Scientist: A lone tryptophan sits on a strand of our target, prefoldin from Oligohymenophorea. How does this minibinder meet it?

Target: MEQQQQQVSQEVVQQYNKLKMEYSELLRTSMDIEEEKRENQLVIETIKNLETERRCWRLVGGVLVERTLGEVLNSLKENVESFEKTGVNFSTALKNKEKQLLDFENTHNLRPNRDNFGKKDDGTKKNTGVLA

Starting binder: SPKPKLDIIIVPIEDEDGDKRVLILIMASSKKDREVAKKIIEKLKEELEKKGYKAKVTIRRDGDGGGRKVFILYAPEDALEEVLKLLKKLLSQ

Folding the sequences together gives this model.
Amino acid sequence: MEQQQQQVSQEVVQQYNKLKMEYSELLRTSMDIEEEKRENQLVIETIKNLETERRCWRLVGGVLVERTLGEVLNSLKENVESFEKTGVNFSTALKNKEKQLLDFENTHNLRPNRDNFGKKDDGTKKNTGVLA
Amino acid sequence: SPKPKLDIIIVPIEDEDGDKRVLILIMASSKKDREVAKKIIEKLKEELEKKGYKAKVTIRRDGDGGGRKVFILYAPEDALEEVLKLLKKLLSQ
């Protein structure tokens, strides 16, 4: 008898699904930015030990352009910094949306994950009892 | 701006045994762009092998959930001019 009632209005369900979708979009975007940052870091680690004047080519505006390794490394480091700044913005937005979700769930008693903890309630877990 | 957001770097290297190679690294930021990057590097490998160059594709994975992120091709250094030529052709298509 531990399962809670989930009798909520259609409007509440629609708004909840909207919030979950917005959260999911922010999460995906935040993850994509972290992945791009890590891709640039991986390339930096792969080539950072080569001499600064080594010839490289890089795709710029659809054209392969000759660069030095030092120029490529600096550009990759600038990319990492840009992704870091953008990532902070999305991390903040994600935290705010997460709070919106939690507040909405508490207001409407929508806690599908937490019912499995059994800790929410009173009690001694509650009642031990036999039954409650 | 031009086509998909691909970042391509080509760098001559020397491995620990003194063998001279060229490294082609391709990064892509979206799932759609990763499909393009994969096609480019596989075609590059195929065309280099048709011309007698030994080429190897490696993919560096970054943990979980994302799939492959950096496509890397290794080729002998004397393939550099052909790599540049082939990439220009592939990127114009």

Colleague: The structures and binding changes here are computational predictions, not observations. That tryptophan is W57. The binder's first strand pairs with the target backbone at W57 and L59, and its second helix lays leucines against target W57, L59 and L64. Its other strands and loops face a glutamate-rich target helix.

Scientist: What does S29->W + K69->R do, in a binder loop and strand four?

Colleague: It is predicted to diminish binding. Binder W29 keeps serine's contact with target E36 and reaches D32, while position 69 stays peripheral. These contacts don't explain the loss.

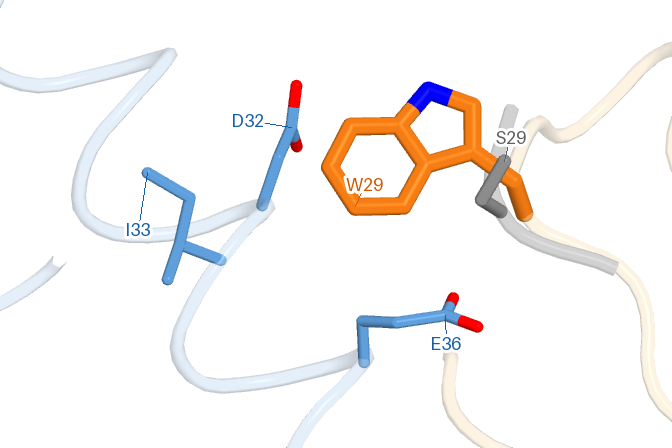
S29->W near target D32, I33 and E36, with the old side chain gray, the new orange and the target blue. Each close-up shows one of several predicted models, with close polar atoms joined by dashes; the discussion ignores those that don't recur across predictions.

Scientist: And I10->M + S29->N + L80->H?

Colleague: The complex is predicted to be greatly destabilized. Binder N29 hydrogen-bonds to target E36, but M10 loses target L64, and polar H80 replaces leucine against target W57. Poorer hydrophobic packing may be responsible.

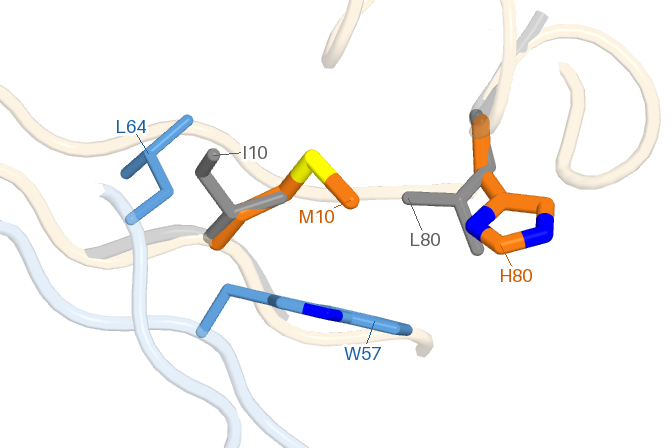
I10->M + L80->H beside target W57 and L64.

Scientist: What about the strand swaps D7->E + R60->K + V70->S?

Colleague: Predicted binding is about unchanged. The binder shifts, with E7 adding hydrogen bonds to target S75 and N79, K60 moving from target L42 to E39, and S70 bonding to target E36. Those gains may offset lost packing on target L42 and V43.

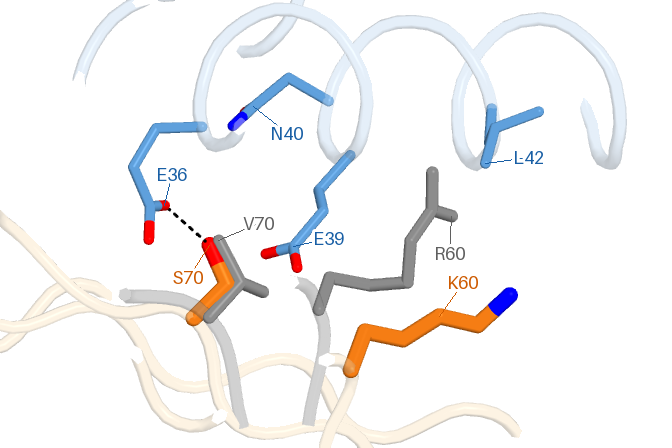
V70->S + R60->K near target E36, E39, N40 and L42, with the old binder overlaid on the new pose.

Scientist: How does I13->V + D62->N + K69->Y fare?

Colleague: Predicted stability holds level. Binder loop residue 62 trades its salt bridge with target R38 for a hydrogen bond to that residue's backbone, suggesting the charge is dispensable. V13 and Y69 only graze the target.

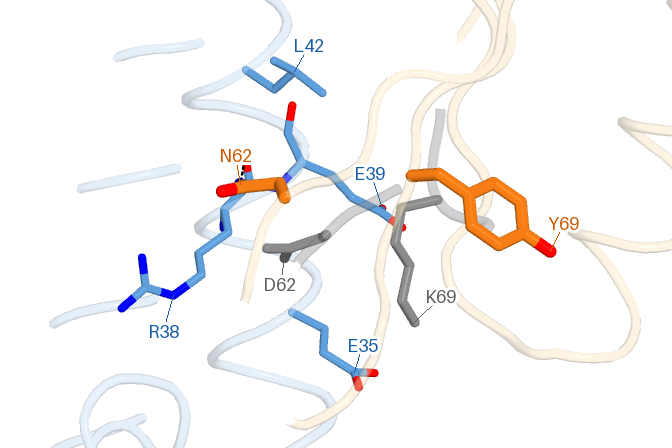
D62->N + K69->Y near target E35, R38, E39 and L42.

Scientist: And L87->M + K88->R, in helix two?

Colleague: Little changes in predicted binding. Methionine covers target L64 as leucine does, and position 88 remains marginal. The starting design is still the incumbent.

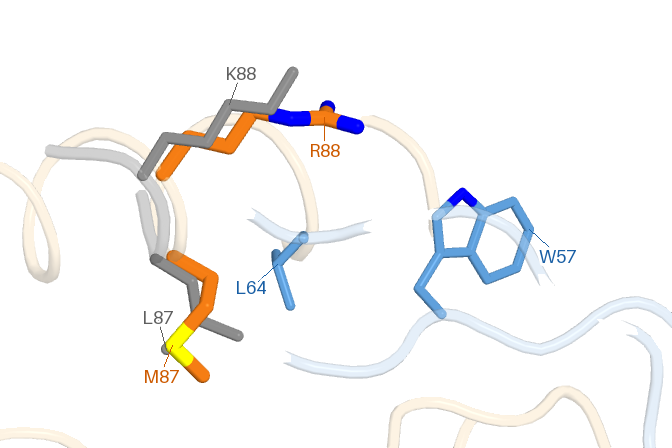
L87->M + K88->R beside target W57 and L64.

Scientist: What comes of M27->R + D62->A?

Colleague: This pair is predicted to boost binding and becomes the incumbent. On strand two, methionine lies against target E39, N40 and V43, whereas arginine forms salt bridges with target E36 and E39. Binder A62 gives up the bridge to target R38 but still touches it, and binder R68 gains one to target E36. A more positive surface plausibly suits this acidic helix, though neither swap is tested alone.

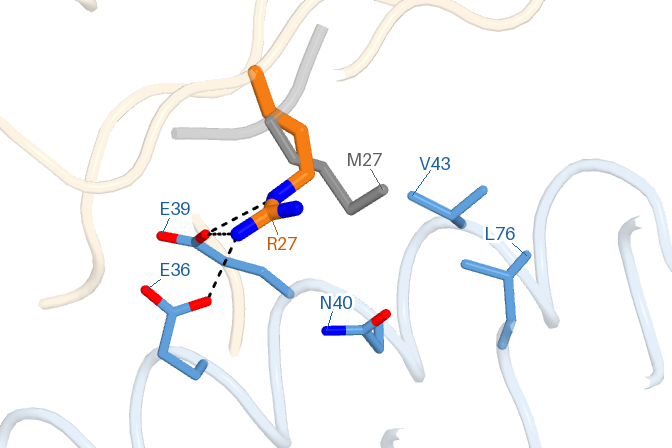
M27->R among target E36, E39, N40, V43 and L76.

Scientist: Then R27->E + K88->E?

Colleague: Binding is predicted to diminish sharply. Position 27 loses both salt bridges and puts negative charge beside target E39. That likely outweighs binder E88's new packing on target L64.

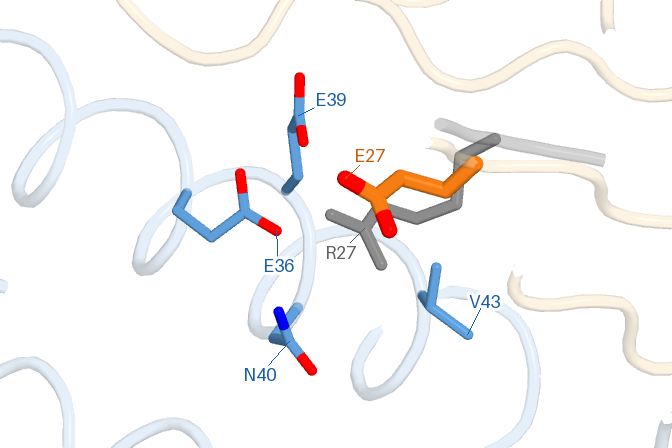
R27->E facing target E36, E39, N40 and V43.

Scientist: What about L6->T + L91->V, in strand one and helix two?

Colleague: They are predicted to destabilize the complex. Both positions stay near target L59, but binder I10 loses target L64, binder V70 loses target L42, and binder R68 loses a bridge to target E39. The harm may be indirect.

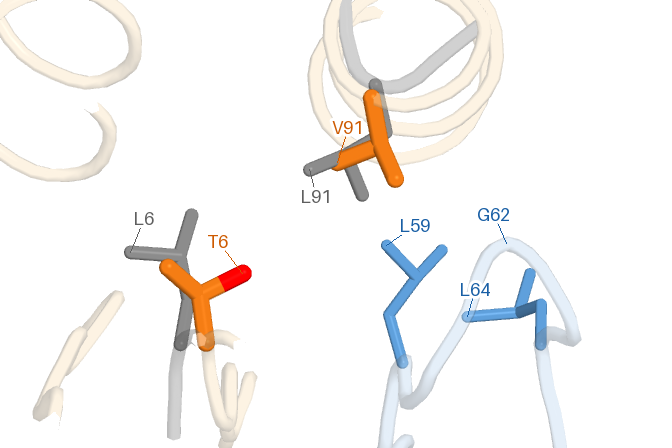
L91->V + L6->T near target L59, G62 and L64.

Scientist: How does the trial of R27->Q + L87->F go?

Colleague: Predicted binding diminishes. Binder F87 keeps contact with target L64, but neutral Q27 merely brushes target E39 and V43, so the missing salt bridges are the likelier cause.

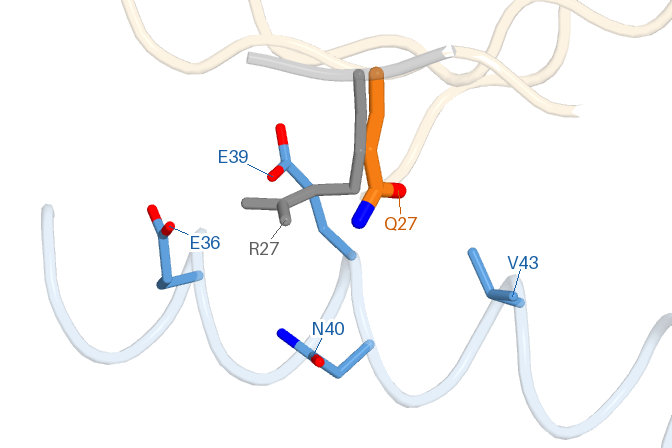
R27->Q facing target E36, E39, N40 and V43.

Scientist: And R27->S + L84->W?

Colleague: A large destabilization is predicted. Binder W84 adds target L64 to its W57 contact, while short S27 makes no lasting contact. Every replacement of R27 fares poorly, which suggests it matters, although each has a companion swap.

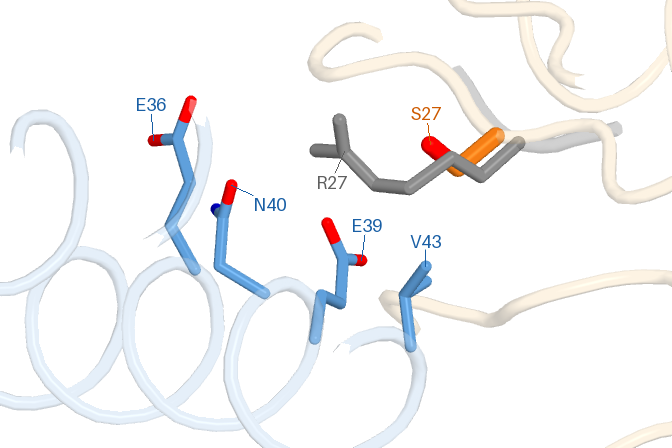
R27->S facing target E36, E39, N40 and V43.

Scientist: What does V11->P + L80->E do?

Colleague: It is predicted to diminish binding greatly. Position 11 leaves target R54 and C56 for I47, and binder P12 loses its hydrogen bond to target R54. Proline may distort strand one, while charged E80 scarcely covers target W57.

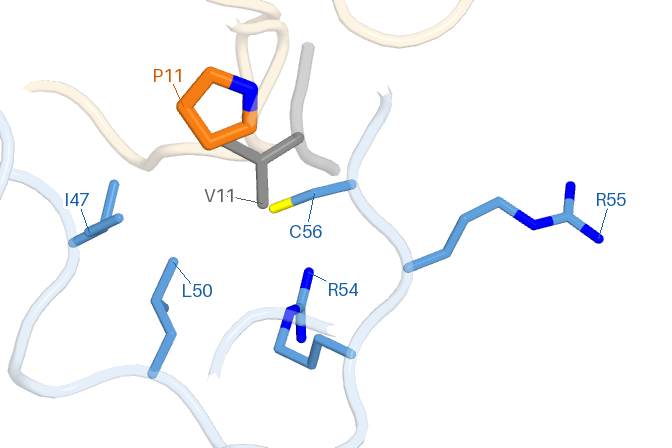
V11->P near target I47, L50, R54, R55 and C56.

Scientist: And I9->F + V11->I + A62->L?

Colleague: These are predicted to destabilize the complex severely. Binder F9 reaches additional target residues, V43 and L76, but I11 abandons target R54 and C56, and L62 leaves target R38. Extra bulk may unseat the first strand.

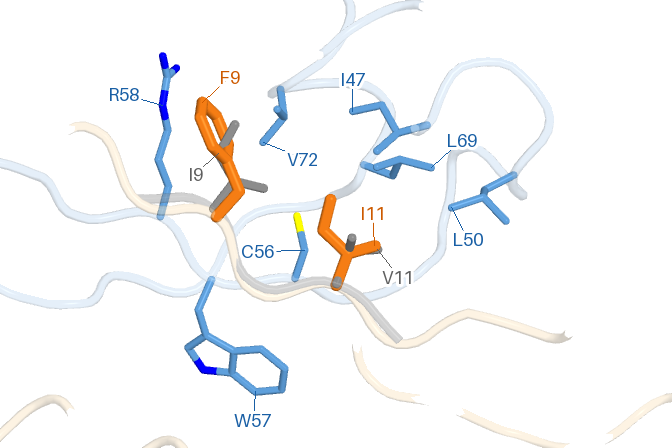
I9->F + V11->I among target I47, L50, C56, W57, R58, L69 and V72.

Scientist: How about L25->T + S29->A + A62->V?

Colleague: Binding is expected to stay much the same, so the incumbent remains. Binder T25 recedes from target V43 and A29 loses a hydrogen bond to target E36, perhaps balanced by V62 reaching target E35.

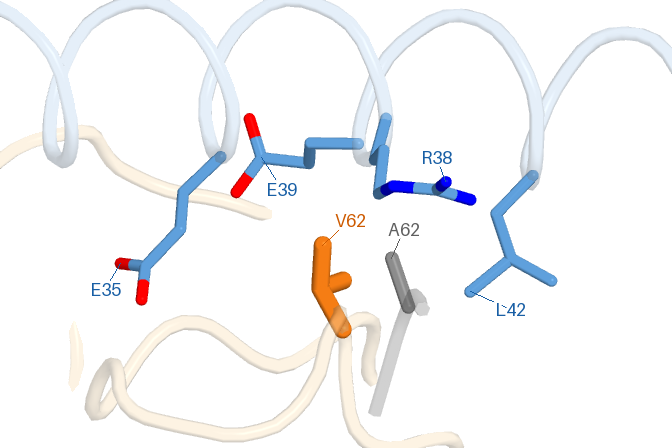
A62->V near target E35, R38, E39 and L42.

Scientist: What happens with L25->I + S29->L + G63->I?

Colleague: The trio is predicted to stabilize the complex and is carried forward. On strand two, I25 touches target T46 as well as V43. In the loop, I63 rests against target E34, E35 and R38, where glycine offers almost nothing, and the backbones of binder G67 and R68 gain hydrogen bonds to target E35. Binder L29 loses its hold on target E36, so the benefit probably comes from the other swaps.

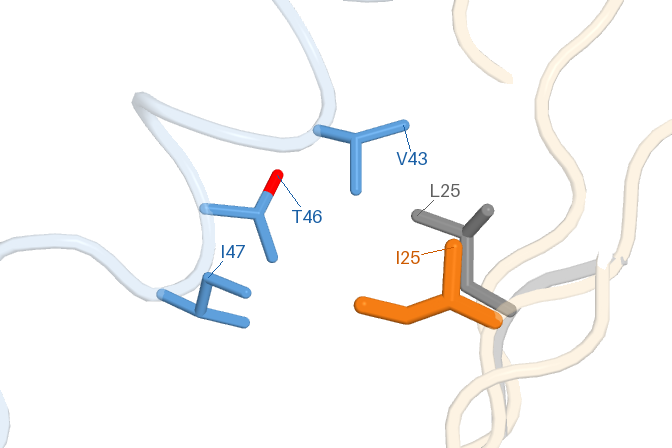
L25->I beside target V43, T46 and I47.

Scientist: And I10->W + R68->Q?

Colleague: Predicted binding is heavily diminished. Binder W10 retains isoleucine's contacts, but loop residue Q68 loses arginine's bridges to target E36 and E39. Binder L80 also comes off target W57, so either swap could contribute.

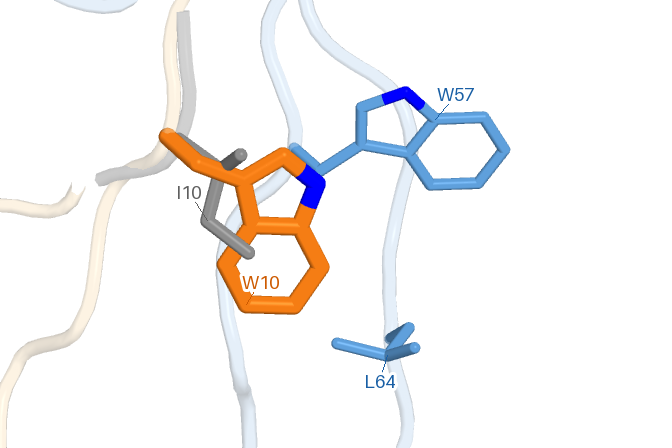
I10->W beside target W57 and L64.

Scientist: What about R61->M + R68->H + L91->I?

Colleague: The prediction is a destabilized complex. Position 61, on strand three, stays peripheral, and I91 loosens from target L59. Binder H68 loses both salt bridges, again suggesting that arginine's reach and charge matter.

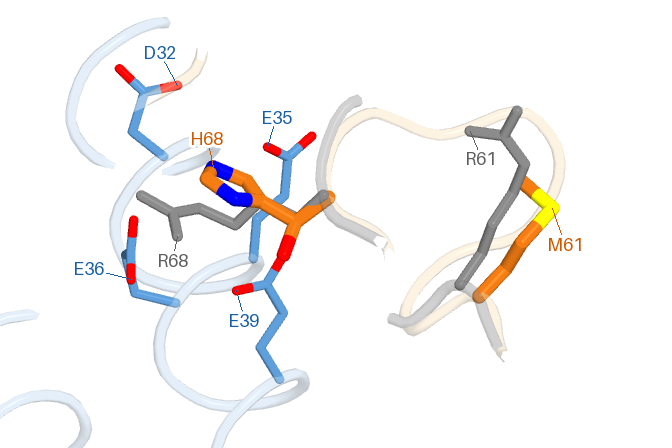
R68->H + R61->M near target D32, E35, E36 and E39.

Scientist: Which design is best overall?

Colleague: The one carrying L25->I + M27->R + S29->L + D62->A + G63->I, which together are predicted to boost binding greatly over the start.

Final binder: SPKPKLDIIIVPIEDEDGDKRVLIIIRALSKKDREVAKKIIEKLKEELEKKGYKAKVTIRRAIDGGGRKVFILYAPEDALEEVLKLLKKLLSQ

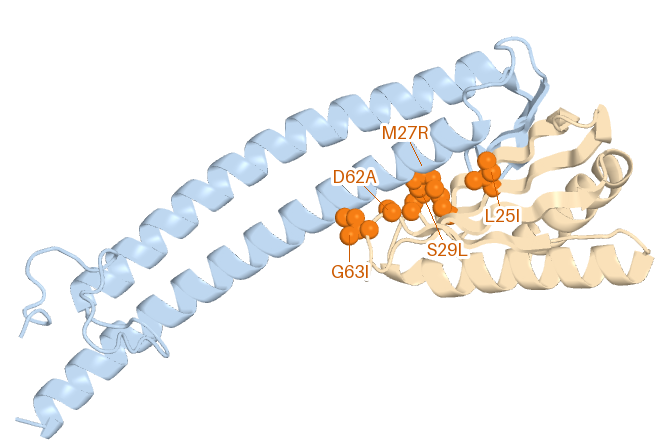
The final complex, with the target pale blue, the binder pale orange and changed side chains as orange spheres.

Scientist: So what does this target want from a binder?

Colleague: The predictions favor a strand paired along target W57 and L59, with branched hydrophobics at binder positions 8 to 11, proline at 12, and an acid at 7 for target R58. Nonpolar side chains at binder 80, 84, 87 and 91 cover that patch. Facing the acidic target helix, they favor binder arginines at 27 and 68, isoleucines at 25 and 63, and a small neutral residue at 62.

They disfavor replacing either arginine, putting polar residues at 80, and adding proline or bulk at 9 to 11. Because the swaps come in groups, each of these preferences is an inference.